Q: The site on this winged helix DNA-binding protein mixes exposed isoleucines, leucines and a proline with charged and polar side chains. How can a nanobody cover the greasy parts without stranding the polar ones away from water?

A: It needs hydrophobic contact and hydrogen-bond partners in the right places. All structures and outcomes here are model predictions, not laboratory measurements.

Q: Here are the sequences, each numbered sequentially rather than by an antibody scheme.

Target: MTLNWGLVGYVKRSKNRQQVLRILSIPLSPSDIAKKLKISLTHASKIIRELNAKGLVKCLNEELKVGRIYQKNKVADEILDYLSKTDK

Starting nanobody: QVQLVETGGGLVQAGGSLRLSCVASGGTLSTFTVGWFRQAPGKERDFVAGIGAGGGGTYYQDSVKGRFTISRDNAKNTVYLQMNSLKPEDTAVYYCKAIDYDRSRGYITADVWGRGTLVTVSS

Predicted complex (target, then binder):
């Protein structure tokens, strides 16, 4: 599978995007992400919305208004793996 | 380093119950996010249920919601998956996964899978 270099750059340019994607190894809500990263819920929600718009995460329970959880996809995994190998 | 061992799998008739345990050694799970995943033959490993670190919420795949309950006992360094009203489609190898993230270091400090435990639900 060929990496999308635009997405690689998008993720590489932001430490917050990388951190959120790393902790989504298990699906989590924006509230749990905010607690774990010690950032505001508003900030965590914004990052998740942006990642979702880029197709790097998806909501597992969109019908809920509260308690939505998000899962990163395989593309995000490949990007993180690439970044870990090229960042000596 | 943290190691995880799943126990409690086995053969059970449809409608029955099982309780899986994910026991950690070499470290504590209290700060970890823990999830249960399952893999049926020929399928990808799918999320089942998750529990956040300290005071964090519980989360469930829609197909198990209302039937499965994830819980944590920090004193026993164990995360449980109570599985009720089991169906043949719940047959799979169940894996627990635990992660810990250190914000001061900016990366995952632990990301571990257990070896899995087989659950077979007969009709």
């Amino acid at each position: 599978m060929t990496l999308n270099w635009g997405l690689v750059g998008y993720v590489k340019r932001s430490k917050n995007r990388q951190q959120v994607l790393r902790i989504l190894s298990i699906p989590l809500s924006p509230s749990d992400i905010a607690k774990k990263l010690k950032i505001s819920l508003t900030h965590a929600s914004k990052i998740i919305r942006e990642l979702n718009a880029k197709g790097l995460v998806k909501c597992l329970n969109e019908e809920l208004k509260v308690g939505r959880i998000y899962q990163k996809n395989k593309v995000a995994d490949e990007i993180l793996d690439y970044l870990s190998k090229t960042d000596k | 380093q943290v190691q995880l061992v799943e126990t409690g799998g086995g053969l059970v008739q449809a409608g029955g119950s099982l309780r899986l345990s994910c026991v950690a050694s070499g470290g504590t799970l209290s700060t970890f996010t823990v999830g249960w995943f399952r893999q049926a033959p020929g399928k990808e490993r799918d999320f089942v249920a998750g529990i956040g670190a300290g005071g964090g919420g519980t989360y469930y795949q829609d197909s198990v919601k209302g039937r499965f309950t994830i819980s944590r006992d920090n004193a026993k360094n164990t995360v449980y998956l109570q599985m009720n009203s089991l169906k043949p489609e719940d047959t799979a190898v169940y894996y627990c996964k635990a992660i810990d993230y250190d914000r001061s270091r900016g990366y995952i400090t632990a990301d571990v899978w257990g070896r899995g435990t087989l659950v077979t639900v007969s009709s």

Edits are always to the nanobody, and the parent sequence is the best design so far. The first mutant has T31->L in CDR1 and I108->N in CDR3. T31 grazes target K36, while I108 rests against target R22 and I23. What happens?

A: It ranks far lower, with no reliable binding geometry. Losing hydrophobic cover over I23 may be responsible, though the edits cannot be separated.

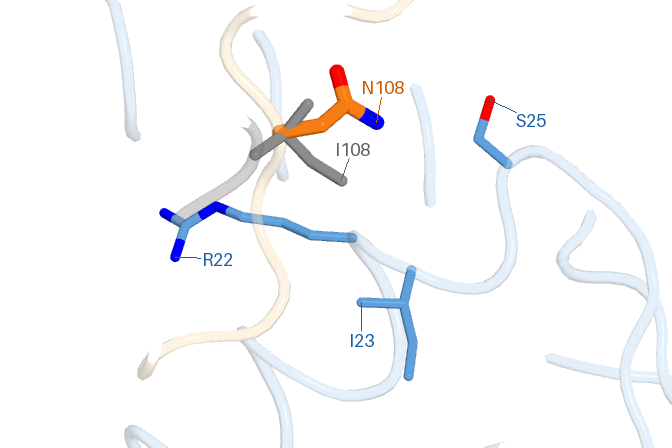
I108->N overlaid on the parent's pose near target R22, I23 and S25, with the old side chain gray, the new one orange and target residues blue. Only one of the repeated predictions is pictured each time, with dashes for its possible hydrogen bonds; the description keeps to bonds found in a majority of the models.

Q: What about T33->I in CDR1, where threonine touches target I26, together with I108->L?

A: This is a better predicted binder and becomes the parent sequence. I33 reaches target I23, I26, L28 and K36, while L108 touches R22. Replacing a hydroxyl with more hydrocarbon plausibly suits this greasy patch.

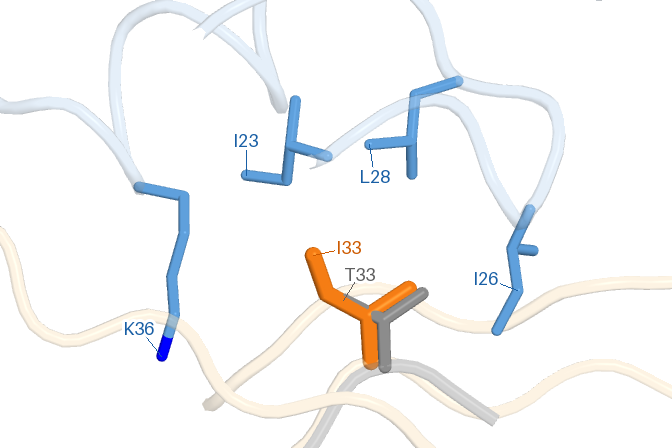
T33->I beside target I23, I26, L28 and K36.

Q: Next come Y59->K in CDR2 and K97->Y in CDR3. Y59 hydrogen-bonds to target S29 and D32 and leans on I69; K97 lies against target I26.

A: The pair is predicted to diminish binding sharply, and the complex becomes uncertain. Lysine may poorly replace a ring that supplies both surface and a hydroxyl, or tyrosine may crowd position 97.

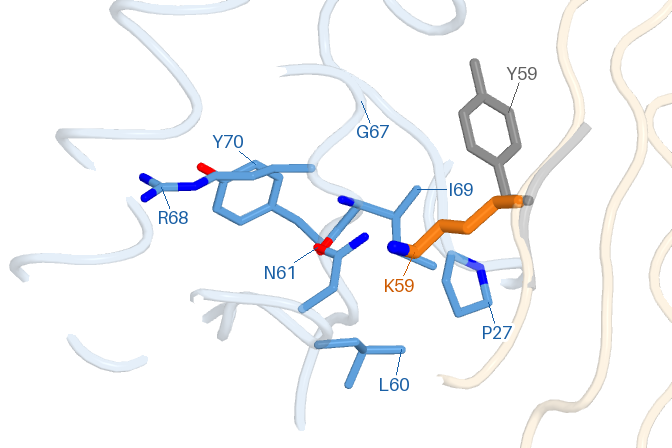
Y59->K overlaid on the parent's pose near target P27, L60 and I69.

Q: And I99->K with R103->M, both in CDR3? I99 contacts target I23 and I26. R103 touches target L37 and K38, hydrogen-bonding to the L37 backbone.

A: That mutant ranks much worse and has no dependable placement. Pressing a charge against two isoleucines is a likely cost.

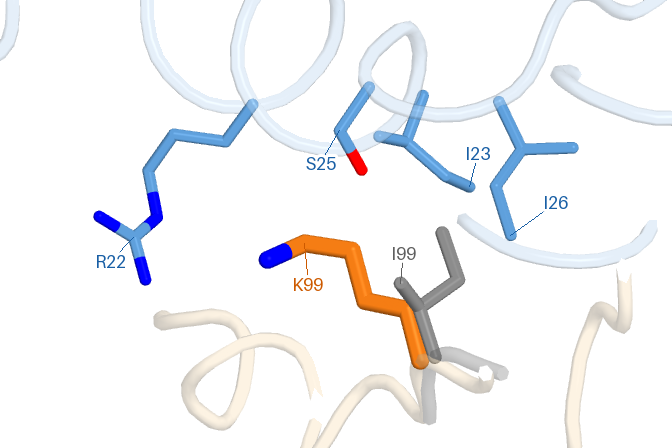
I99->K with target R22, I23, S25 and I26.

Q: Suppose those positions take I99->M and R103->Y, along with Y107->Q, a CDR3 residue with no lasting target contact.

A: The trio is predicted to strengthen binding, and all three carry forward. M99 touches target I23, Y103 covers L37 and K38 without the backbone bond, and Q107 stays free. Nanobody F47 gains target L60, and nanobody D111 bonds to target S25. Removing a positive charge beside K38 may help, but no edit earns sole credit.

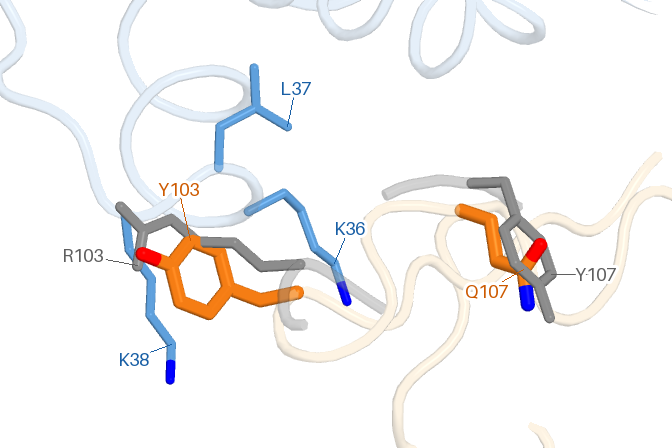
R103->Y and Y107->Q, shown with target K36, L37 and K38.

Q: How about G56->Y in CDR2 and Y101->N in CDR3? G56 brushes target D32. Y101 hydrogen-bonds to target Q19 and lies against I23, K36 and L37.

A: The result is a far poorer predicted binder with no clear docking. Asparagine probably cannot span the surface the ring covers, and bulk at 56 could also interfere.

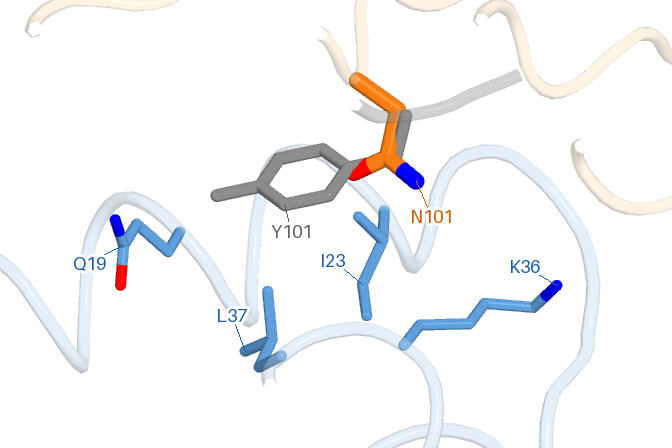
Y101->N among target Q19, I23, K36 and L37.

Q: Take V34->R, at a CDR1 position that only skims target I26, plus Y59->S, at the tyrosine bonded to target S29 and D32.

A: This ranks lower. R34 still only skims I26, and S59 keeps I69 but loses S29 and D32, despite small contact gains in CDR3. Serine's hydroxyl presumably cannot reach as far as tyrosine's.

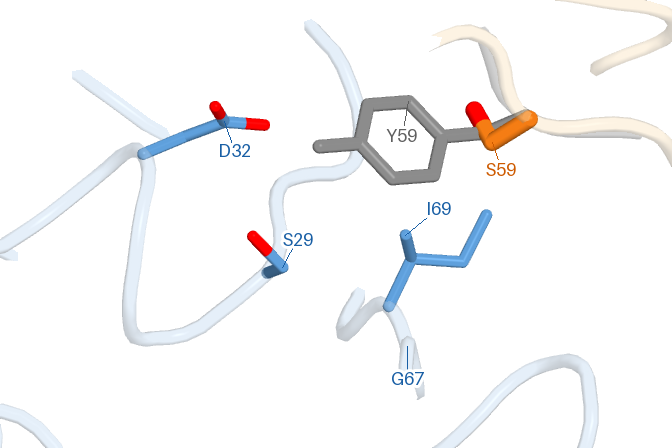
Y59->S near target S29, D32 and I69.

Q: What if V34->T accompanies Y103->L, changing the ring on target L37 and K38?

A: The ranking is about level, so the parent sequence stays. T34 remains marginal and L103 covers the same pair, suggesting that 103 need not be aromatic. Elsewhere, nanobody T31 and Y101 let go of target K36, while other contacts appear.

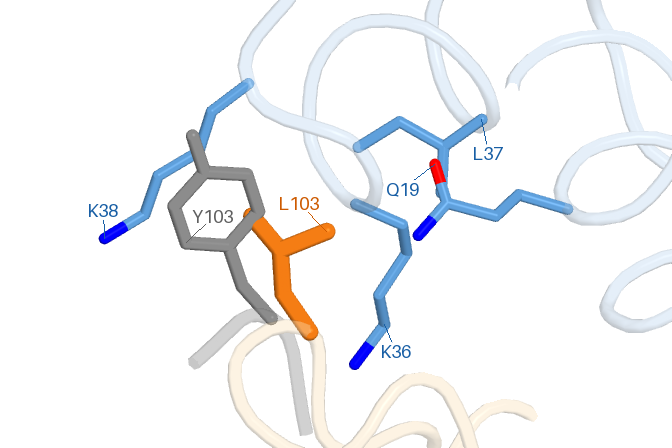
Y103->L beside target K36, L37 and K38.

Q: Now V34->L, again at the fringe of target I26, with Y101->K, at the ring between target I23, K36 and L37?

A: Binding is predicted to weaken greatly, and no trustworthy pose emerges. Lysine lacks the ring's broad face and would bring positive charge near K36, which may explain it.

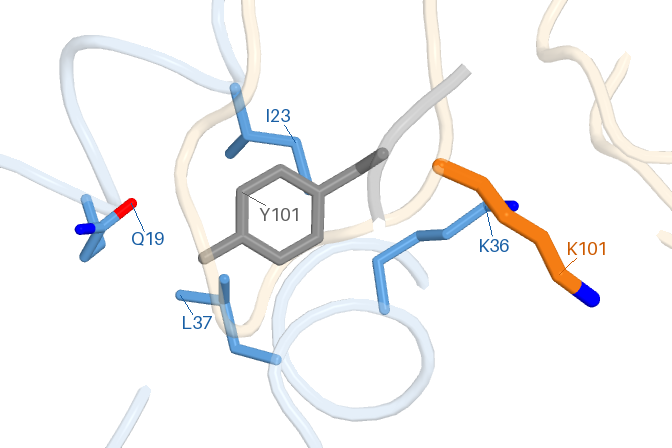
Y101->K overlaid on the parent's pose among target Q19, I23, K36 and L37.

Q: Consider G106->H and D111->S in CDR3. The G106 backbone hydrogen-bonds to target Q19, and D111 to target S25.

A: The mutant ranks far worse, its placement unresolved. Glycine may permit a loop shape that histidine resists, and serine may fall short of S25.

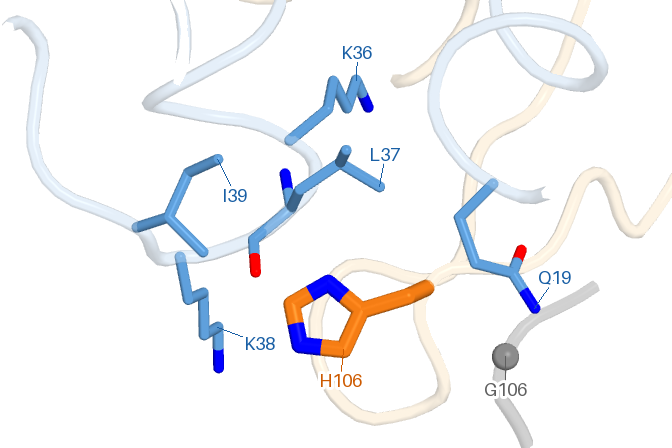
G106->H overlaid on the parent's pose near target Q19, L37 and K38.

Q: And G106->Y at that glycine, with K97->L? K97 now hydrogen-bonds to the target's S25 backbone as well as touching I26.

A: These are predicted to diminish binding severely, leaving no convincing complex. Leucine's side chain cannot donate that bond, and a ring at 106 may distort the loop.

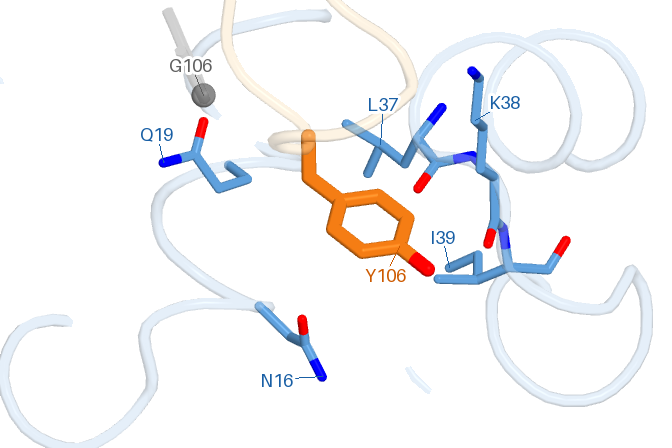
G106->Y overlaid on the parent's pose near target N16, Q19 and L37.

Q: What of Y59->Q and Y101->Q, at the tyrosines bonded to target S29 and D32, and to target Q19, respectively?

A: It is a much poorer predicted binder, without a settled pose. Glutamine can hydrogen-bond, so the missing ring surfaces may be the larger loss.

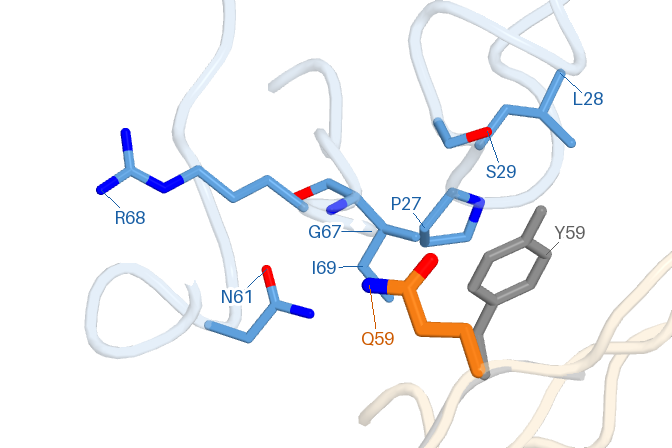
Y59->Q overlaid on the parent's pose near target P27, S29 and I69.

Q: Then K97->T, at the contact with target S25 and I26, and Y101->D, beside target I23, K36 and L37?

A: This ranks far lower, and its orientation is uncertain. Aspartate might pair with K36 but would offer little to I23 and L37, while threonine is probably too short to reach S25.

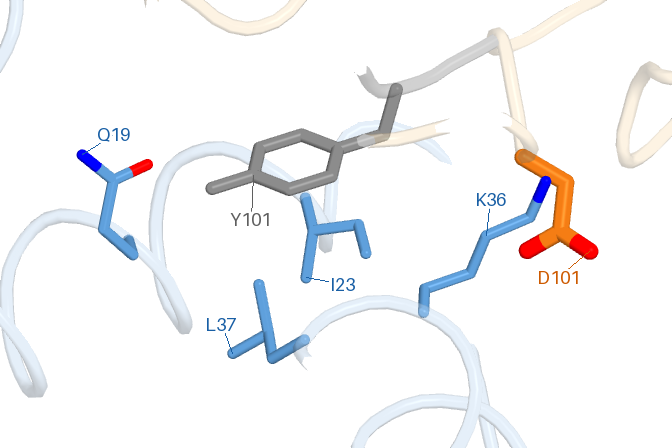
Y101->D overlaid on the parent's pose among target Q19, I23, K36 and L37.

Q: How do F32->Y, I33->T and D111->N fare? Nanobody F32 has no steady partner, I33 touches target I26, L28 and K36, and D111 bonds to target S25.

A: Together they are predicted to weaken binding markedly, with no credible arrangement. Threonine likely gives up hydrophobic cover, but the starting design also has T33, so the other edits may contribute.

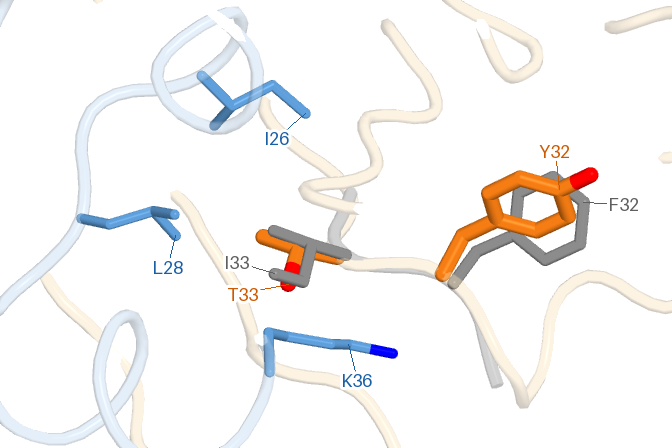
I33->T and F32->Y overlaid on the parent's pose near target I26, L28 and K36.

Q: What about M99->I with Y101->W? M99 touches target I23; Y101 bonds to target Q19 and contacts I23, K36 and L37.

A: The pair is predicted to boost binding and enters the parent sequence. I99 regains target I26. W101 drops the hydrogen bond but spreads across Q19, R22, I23, K36 and L37. Nanobody K97 and G106 gain bonds to target S25 and R22, while nanobody D100 loses a salt bridge to target K36. Broader hydrophobic contact plausibly outweighs the polar losses.

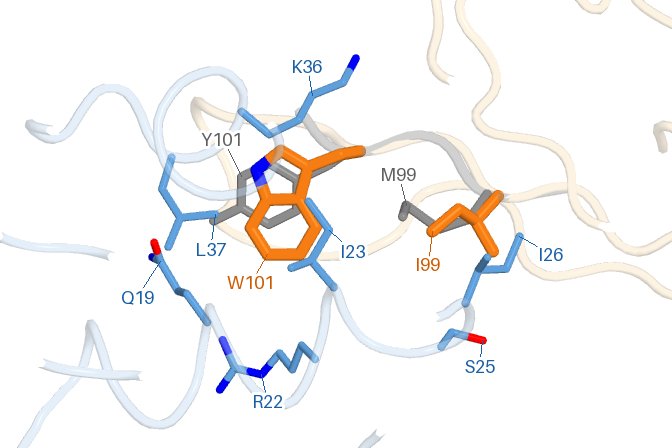
Y101->W and M99->I with target Q19, R22, I23, I26, K36 and L37.

Q: And G55->Y in CDR2 with S104->R in CDR3, neither in steady contact with the target?

A: The ranking hardly moves, and the parent sequence stands. Neither new side chain engages the target, which probably explains the indifference.

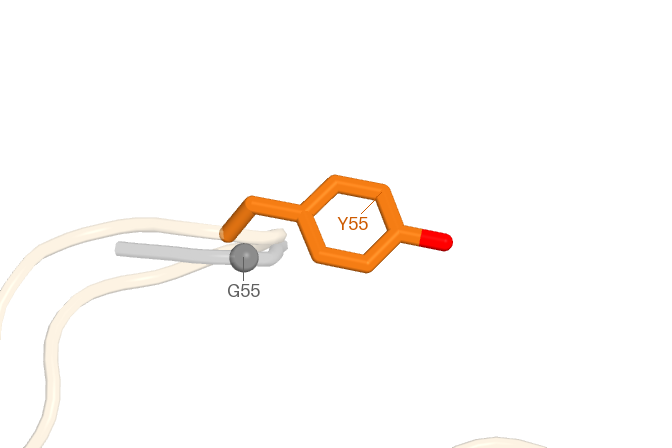
G55->Y, with no target residue close enough to draw.

Q: Which design comes out best?

A: The one carrying T33->I, Y101->W, R103->Y, Y107->Q and I108->L. It ranks far higher than the start, though its modelled interface is only moderately confident.

Final nanobody: QVQLVETGGGLVQAGGSLRLSCVASGGTLSTFIVGWFRQAPGKERDFVAGIGAGGGGTYYQDSVKGRFTISRDNAKNTVYLQMNSLKPEDTAVYYCKAIDWDYSRGQLTADVWGRGTLVTVSS

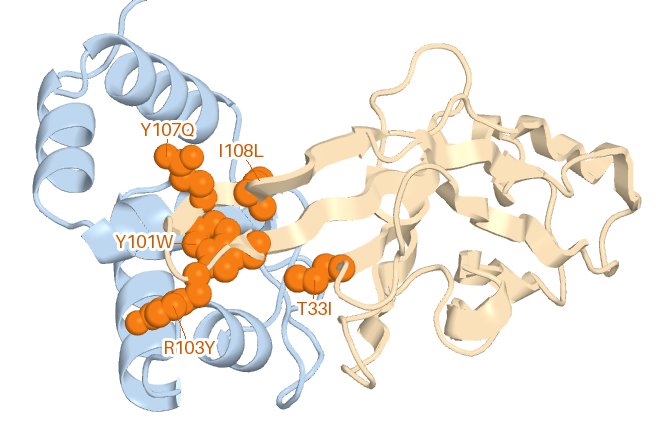
The final complex, with the target pale blue, the nanobody pale orange and side chains that differ from the start as orange spheres.

Q: So what does this target want?

A: The predictions favor hydrophobic side chains at nanobody 33, 99 and 108 over target I23, I26 and L28, with framework F37 and F47 covering target P27. They favor a large aromatic at 101, between target I23, K36 and L37, and tyrosine or leucine at 103. For polar contacts, they favor keeping nanobody Y59 for target S29 and D32, K97 and D111 for target S25, and glycine at 106.

They argue against charge at 99, polar non-aromatic residues at 59 or 101, and bulk at 106. Because every mutant combines edits, these preferences remain inferences.